User: The target is the C-terminal region of an extensin-like protein from Aquamicrobium aerolatum: MPANGLPAEELACRQRLEAAGVKFTPQPPLSDPSGCSAPWPITVTTLPGNVSLRPEATMTCAMAEATANFLSEHAQPIAQKLASSRITAIDQVSAYVCRPRTSDAAKLSEHALGSALDWGAVELANGSLVAVLGYKRDSAHAKLMQALRNAACGPFKTVLGPGSDADHTDHFHFDLAQRRNGGTWCR

The starting design is a 64-residue minibinder: DEVDRMERLAERFARLRNPQLREYALRLGAYFIREARRARSPEERAYWAAQFLALLEIYERLDR

The predicted pose of the binder on its target:
């Protein structure tokens, strides 16, 4: 029996988030006549391992789960290996926002579906802030961000960042856009 | 309006003492202002302003 009118799959996803230590607040449905839609959105404040999402971000449960799993399975081991420190916060640039794609105004962004999260920086337990902007191939922080970007392809279906286009020079963009072949777009 | 307020508040990013944080924050602030200008609705514009203010507060705290 779905609680509060939620589909069984949404309830199961939220239960997995709770078990993983994700803290979130259910939100009312989001919609707009232009096609923006997230019928079961949540606002996420904390990811597994007590990692803060700063500021808090509204997204689908599936996007939150993909982000939580990526953080635990890929990002934390990478940070430990390359920076000898764990991630304590993700400074996010945007999540749900009702807008078209910057590259094609005739199409909605995955942000308009709550299915995207843009990462600007990570904060490390050692006190460092490691920003996407301006990373160089030869520094430890640049190697960390490059490894995060490489690892994101697969767990997320779209991965964009510096070098992809003019709108992604300062952040990574990760989303779960569905494609007919199930493929990825990682540039 | 909100964009004018954001532009005035951007001077607070310019006063961050850590030069690497300052450069990043100025670039990110400019991105938020640009998105607010391109916004197609008051709700979207308010979203970008809220992101701007949240990150300004975070980075001022980190700069201490």
């Amino acid at each position: 029996m779905p609680a509060n009118g939620l589909p069984a799959e949404e309830l199961a996803c939220r239960q997995r988030l709770e078990a993983a230590g994700v803290k979130f607040t259910p939100q009312p449905p989001l919609s707009d006549p232009s096609g923006c839609s997230a019928p079961w959105p949540i606002t996420v404040t904390t990811l597994p391992g007590n990692v803060s999402l700063r500021p808090e971000a509204t997204m689908t449960c599936a996007m939150a789960e993909a982000t939580a799993n990526f953080l635990s399975e890929h990002a934390q081991p990478i940070a430990q290996k390359l920076a000898s420190s764990r991630i304590t916060a993700i400074d996010q640039v945007s999540a749900y926002v009702c807008r078209p794609r910057t590259s094609d105004a005739a199409k909605l962004s995955e942000h308009a579906l709550g299915s995207a999260l843009d990462w600007g920086a990570v904060e490390l337990a050692n006190g460092s802030l490691v920003a996407v902007l301006g990373y160089k191939r030869d520094s430890a922080h640049a190697k960390l961000m490059q490894a995060l970007r490489n690892a994101a392809c697969g767990p997320f279906k779209t991965v964009l960042g510096p070098g992809s286009d003019a709108d992604h020079t300062d952040h990574f963009h990760f989303d779960l856009a569905q494609r007919r072949n199930g493929g990825t777009w990682c540039r | 309006d909100e964009v004018d307020r954001m532009e005035r508040l951007a001077e607070r990013f310019a006063r961050l003492r850590n030069p690497q944080l300052r450069e990043y924050a100025l670039r990110l602030g400019a991105y938020f202002i640009r998105e607010a200008r391109r916004a197609r609705s008051p709700e979207e514009r308010a979203y970008w302003a809220a992101q701007f203010l949240a990150l300004l507060e975070i980075y001022e705290r980190l700069d201490r």

Where do they meet?

Reply: The binder's second and third helices lie across target strands and neighboring loops. Binder Leu28, Tyr31 and Phe32 gather around target Val93, while binder Tyr47 and Trp48 cover target Ser94 and Val97. Charged target residues, including Asp91, Arg99 and Asp167, border these patches. All structures and binding outcomes here are computed, not measured.

User: What happens with binder Glu44 to Ile and Gln51 to Val?

Reply: This variant is expected to hurt binding greatly. In helix 3, Glu44 rests against target Val97, and Gln51 hydrogen-bonds to target Gln92 and the Val93 backbone. Valine's side chain cannot make those bonds, which may be part of why no reliable binding arrangement emerges.

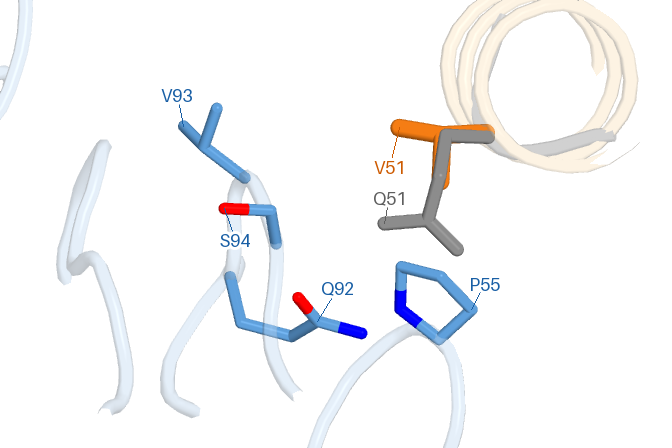
Gln51 to Val, overlaid on the earlier pose near target Gln92 and Val93, with the old side chain gray, the new one orange and target residues blue. Throughout, dashed lines are the polar contacts of just the one model drawn; the text follows the consensus of the predictions, so the two can differ.

User: How about Tyr47 to Gln with Trp48 to Tyr?

Reply: The pair is expected to hurt badly. Both original rings cover target Ser94 and Val97, with Tyr47 also bonding to the target's Ala95 backbone and Trp48 touching its Arg99. The variant cannot be placed confidently, perhaps because smaller side chains cover this stretch poorly.

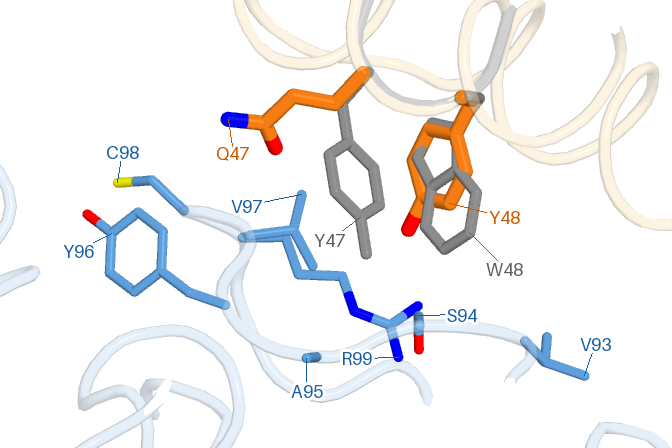
Tyr47 to Gln and Trp48 to Tyr, overlaid on the earlier pose beside target Ser94, Ala95, Val97 and Arg99.

User: And Tyr24 to Ala with Glu35 to Leu, in helix 2?

Reply: These are expected to hurt severely. Alanine lacks the ring that contacts target Ala121, Ala131 and Leu133 and the hydroxyl that can bond to the target's Gly120 backbone. Leucine cannot keep Glu35's salt bridge to target Arg99. Either loss could explain the uncertain docking.

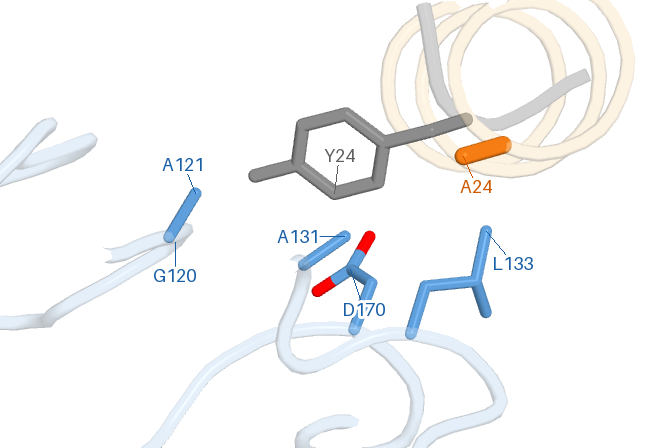
Tyr24 to Ala beside target Gly120, Ala121, Ala131 and Leu133.

User: What about Phe32 to Trp with Trp48 to Tyr?

Reply: Together they are expected to hurt greatly. The ring against target Val93 grows, while the one against target Ser94, Val97 and Arg99 shrinks. Crowding and lost packing are both plausible, but there is no dependable structure to distinguish them.

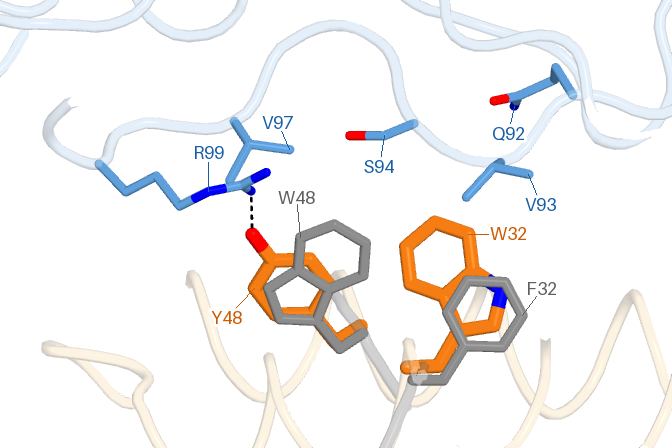
Phe32 to Trp and Trp48 to Tyr near target Val93, Ser94, Val97 and Arg99.

User: Glu44 to Asp and Arg61 to Glu?

Reply: This is also expected to hurt badly, leaving no trustworthy pose. One substitution shortens a side chain touching target Val97, and the other reverses a charge with no steady target partner. Those contacts do not explain so large an effect.

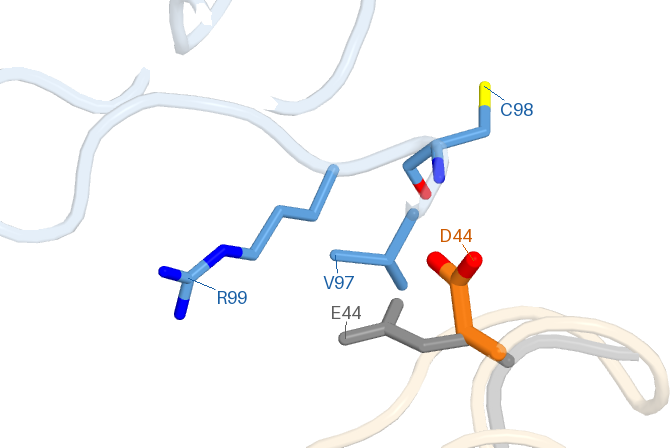
Glu44 to Asp, overlaid on the earlier pose near target Val97, Cys98 and Arg99.

User: What do Glu23 to Arg and Tyr31 to Phe do?

Reply: They are expected to hurt, so the starting design remains the parent sequence. Phe31 keeps tyrosine's contacts with target Val93 and His171. Glu23 only grazes target Leu133, whereas Arg23 brings a positive charge near target Arg137, suggesting repulsion.

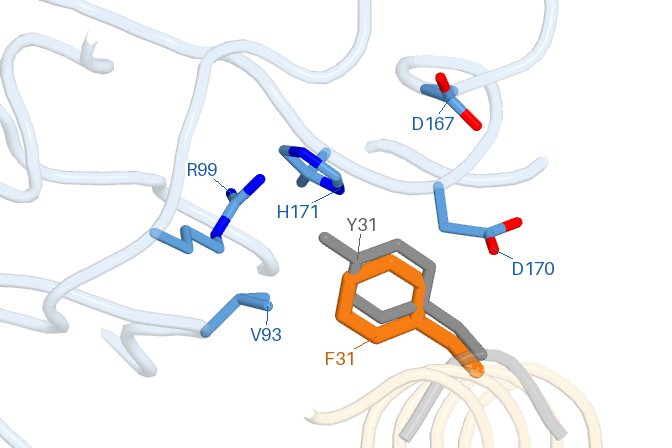
Tyr31 to Phe beside target Val93 and His171.

User: And Phe32 to Leu with Ile58 to Asn?

Reply: This variant is expected to help and becomes the parent sequence. Leu32 loses most of phenylalanine's contact with target Val93, but position 58 trades packing against target Arg54 for a hydrogen bond to target Glu123. Binder Arg61 gains a salt bridge to that glutamate and Leu62 settles against it, although Tyr59 loses packing on target Asp91. A better polar match around Glu123 may outweigh the losses.

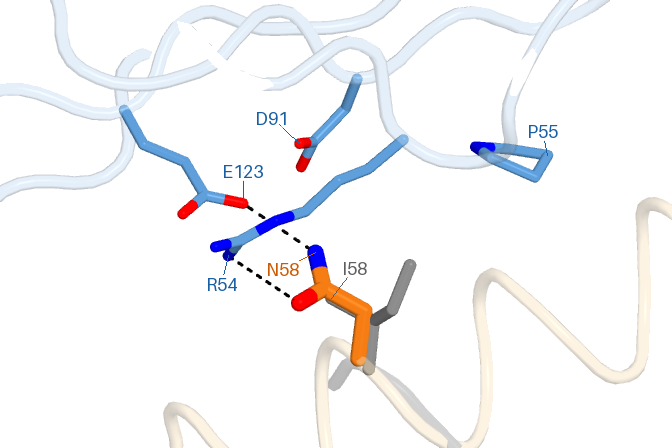
Ile58 to Asn among target Arg54, Pro55, Asp91 and Glu123.

User: From that parent, what about Gln51 to Met and Asn58 to Ile?

Reply: The combination is expected to hurt greatly. Neither nonpolar replacement can retain the hydrogen bonds, from Gln51 to target Gln92 and Val93 or from Asn58 to target Glu123, and no convincing complex forms. The starting design accommodates Ile58, which casts suspicion on Met51 without isolating it.

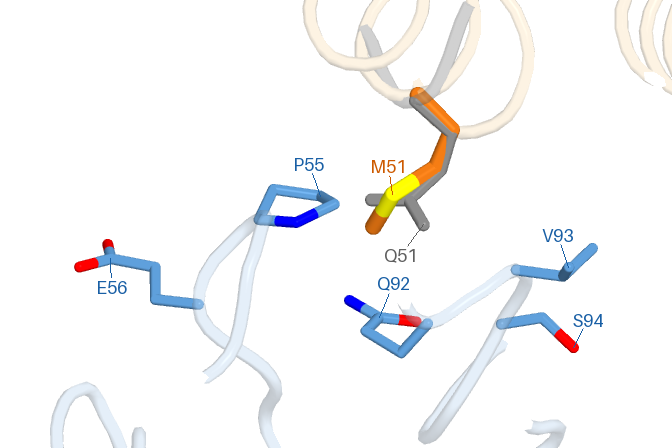
Gln51 to Met, overlaid on the earlier pose near target Pro55, Gln92 and Val93.

User: Glu44 to Arg with Asn58 to Phe?

Reply: These are expected to hurt severely. Arg44 reverses a charge near the target's Val97 loop, and Phe58 replaces the hydrogen-bond partner of target Glu123 with a bulky ring. The binder's placement becomes unreliable, so the new contacts are unknown.

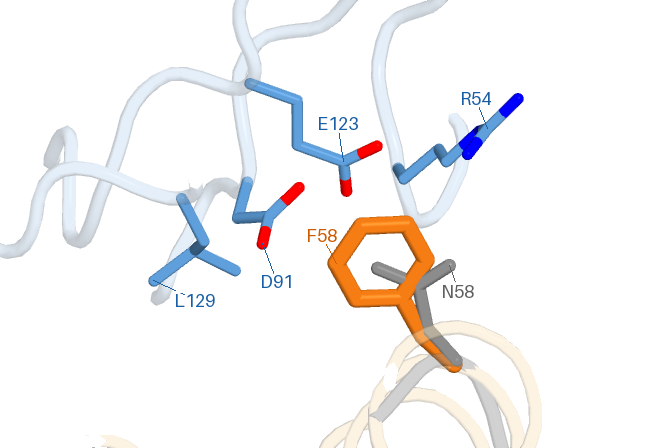
Asn58 to Phe, overlaid on the earlier pose near target Arg54, Asp91 and Glu123.

User: What follows from Arg27 to His and Leu32 to Phe?

Reply: They are expected to help greatly, and both join Asn58 in the new parent sequence. His27 keeps arginine's contact with target Leu133 and adds packing and a hydrogen bond to target Asp170. Phe32 restores packing on target Val93, and binder Glu23 now rests against target Leu133. The compact polar ring and the recovered hydrophobic contact may both contribute.

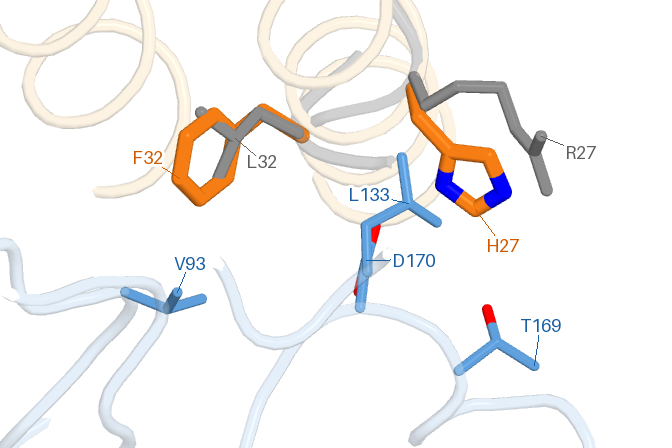
Arg27 to His and Leu32 to Phe with target Val93, Leu133 and Asp170.

User: How about Glu44 to Gln and Ala54 to Leu?

Reply: This pair is expected to hurt. Glu44 only brushes the target loop in this parent, while Gln44 contacts target Cys98 and bonds to its backbone. Leu54, like alanine, touches target Pro55. However, binder His27 loses its packing on target Asp170, so a small shift may cost more than the new bond provides.

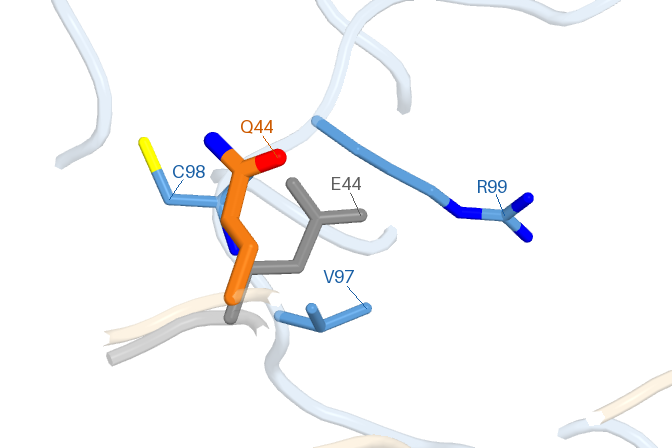
Glu44 to Gln beside target Val97, Cys98 and Arg99.

User: Tyr31 to Asp with Tyr59 to Trp?

Reply: Binding is expected to be essentially unchanged, and the parent sequence stays. Asp31 gives up target Val93 and His171 and sits near the like-charged target Asp170. Trp59 keeps the bond to target Asp91 but leaves Leu129. Binder Tyr24 loses its bond to target Gly120, yet new packing, of Tyr24 on target Leu129 and Leu55 on target Pro55 and Asp91, may compensate.

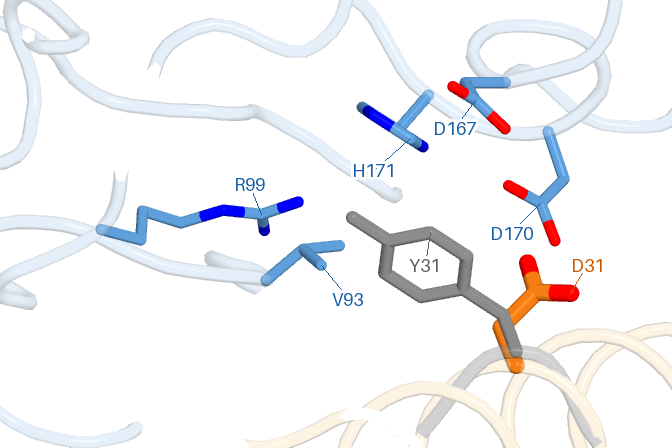
Tyr31 to Asp near target Val93, Asp170 and His171.

User: And Leu28 to Tyr with Tyr47 to Arg?

Reply: On balance, they are expected to hurt. Tyr28 retains target Val93 and adds bonds to the target backbone at Gly120, Leu133 and Asp170, while binder Tyr24 loses its own Gly120 bond. Arg47 touches target Tyr96 instead of Ser94, Ala95 and Val97. The added bonds apparently fail to repay these losses.

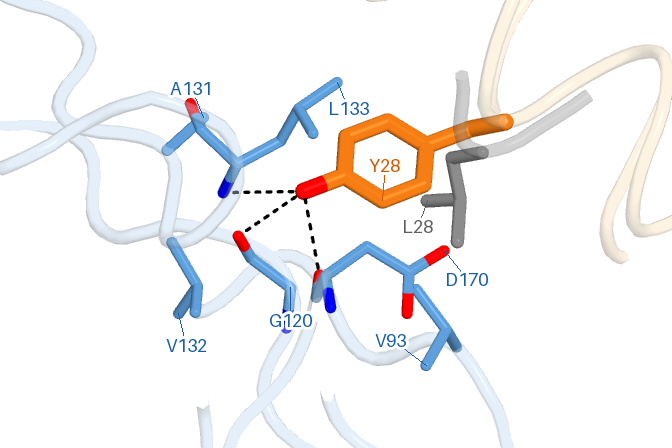
Leu28 to Tyr among target Val93, Gly120, Leu133 and Asp170.

User: What about Tyr24 to Asn and Tyr31 to Arg?

Reply: They are expected to hurt badly, and the binder docks differently. Asn24 leaves the target's Gly120 patch for Pro55, Gln92 and Val93. Arg31 abandons target Val93 and His171 for salt bridges with Asp91 and Glu123. These contacts seem a poor exchange for the original aromatic packing.

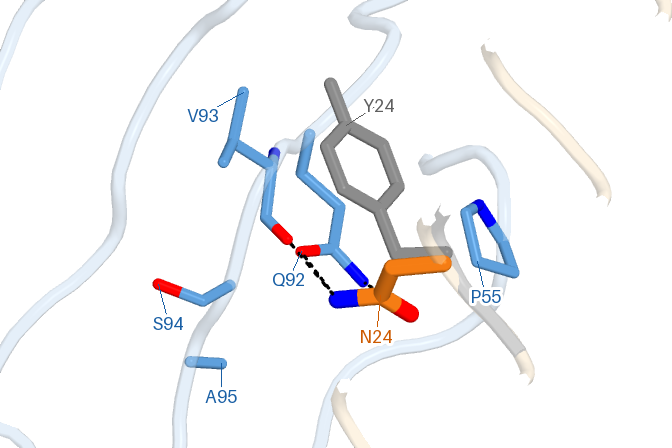
Tyr24 to Asn near target Pro55, Gln92 and Val93, with the old binder overlaid on the new pose.

User: Arg38 to Ile and Arg40 to His?

Reply: The expected effect is neutral, and neither is kept. Ile38 loses the salt bridge to target Asp167, while His40, in the binder's loop, preserves contact with target Pro100. Binder Glu35 also no longer sits close to Asp167, so reduced repulsion may offset the lost bridge.

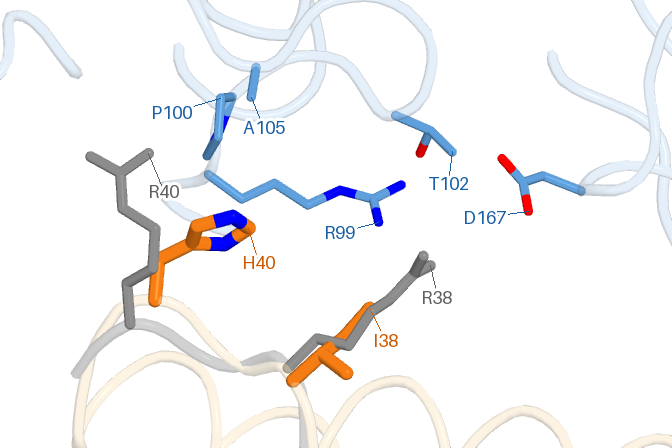
Arg38 to Ile and Arg40 to His near target Pro100 and Asp167.

User: How does Glu44 to Arg fare with Trp48 to Met?

Reply: That variant is expected to hurt greatly, with no credible docking. Glu44 barely reaches the target, but arginine there could repel target Arg99. Methionine also lacks the broad ring that spans target Ser94, Val97 and Arg99. The two effects cannot be separated.

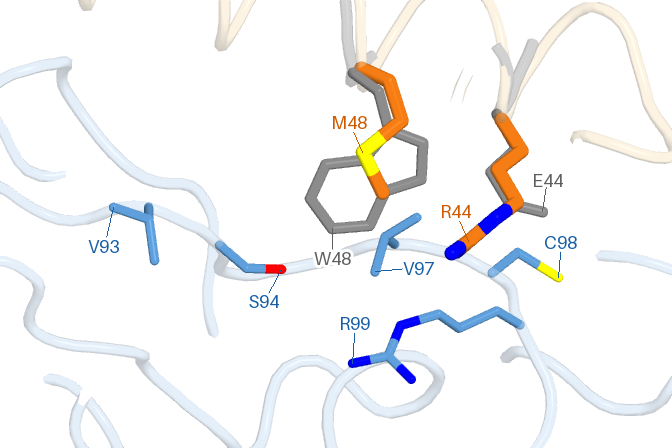
Glu44 to Arg and Trp48 to Met beside target Ser94, Val97 and Arg99.

User: And Leu21 to Gln with Tyr31 to Arg?

Reply: These are expected to hurt severely. The binder shifts, with position 21 leaving target Leu129 to skim Arg99, and position 31 leaving target Val93 and His171 to pair with Glu123 near the positive Arg54. Both Arg31 variants change pose, suggesting that arginine favors this other site.

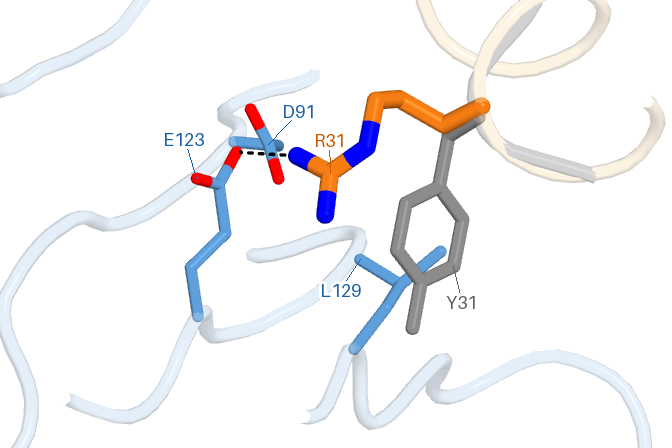
Tyr31 to Arg near target Asp91, Glu123 and Leu129, with the old binder overlaid on the new pose.

User: Which design is best overall?

Reply: The predictions favor this sequence: DEVDRMERLAERFARLRNPQLREYALHLGAYFIREARRARSPEERAYWAAQFLALLENYERLDR

It carries Arg27 to His and Ile58 to Asn, with Phe32 restored. Together they are expected to help greatly relative to the start, and the interface is confidently modelled.

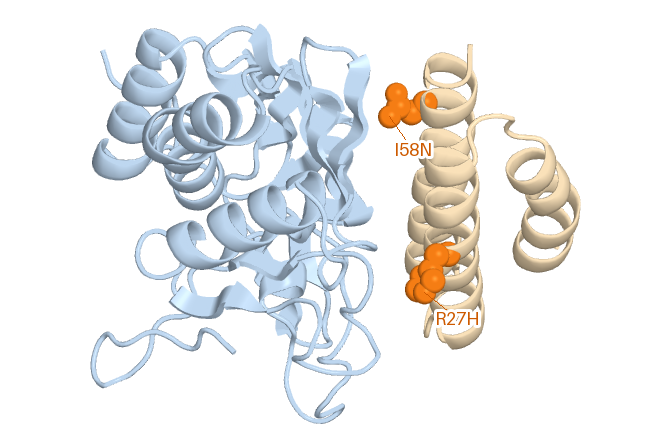
The final complex, with the target pale blue, the binder pale orange, and the Arg27 to His and Ile58 to Asn side chains as orange spheres.

User: What does this target want from a binder?

Reply: The predictions favor a hydrophobic center, with binder Leu28, Tyr31 and Phe32 around target Val93. Aromatic rings flank it: Tyr24 at target Gly120 and Leu133, and Tyr47 and Trp48 over target Ser94 and Val97.

They also favor hydrogen-bonding side chains: Gln51 for target Gln92 and the Val93 backbone, His27 for target Asp170, and Asn58 for target Asp91 and Glu123. Binder Glu23, Glu35 and Arg61 complement the charges of target Arg137, Arg99 and Glu123, respectively, while positions 38 and 40 appear more forgiving.

Because the substitutions come in pairs, single-position rules remain inferences. Still, the predictions argue against shrinking binder residues 24 or 48, removing the ring at 47, making 51 or 58 nonpolar, replacing Glu44, or placing arginine at 23 or 31.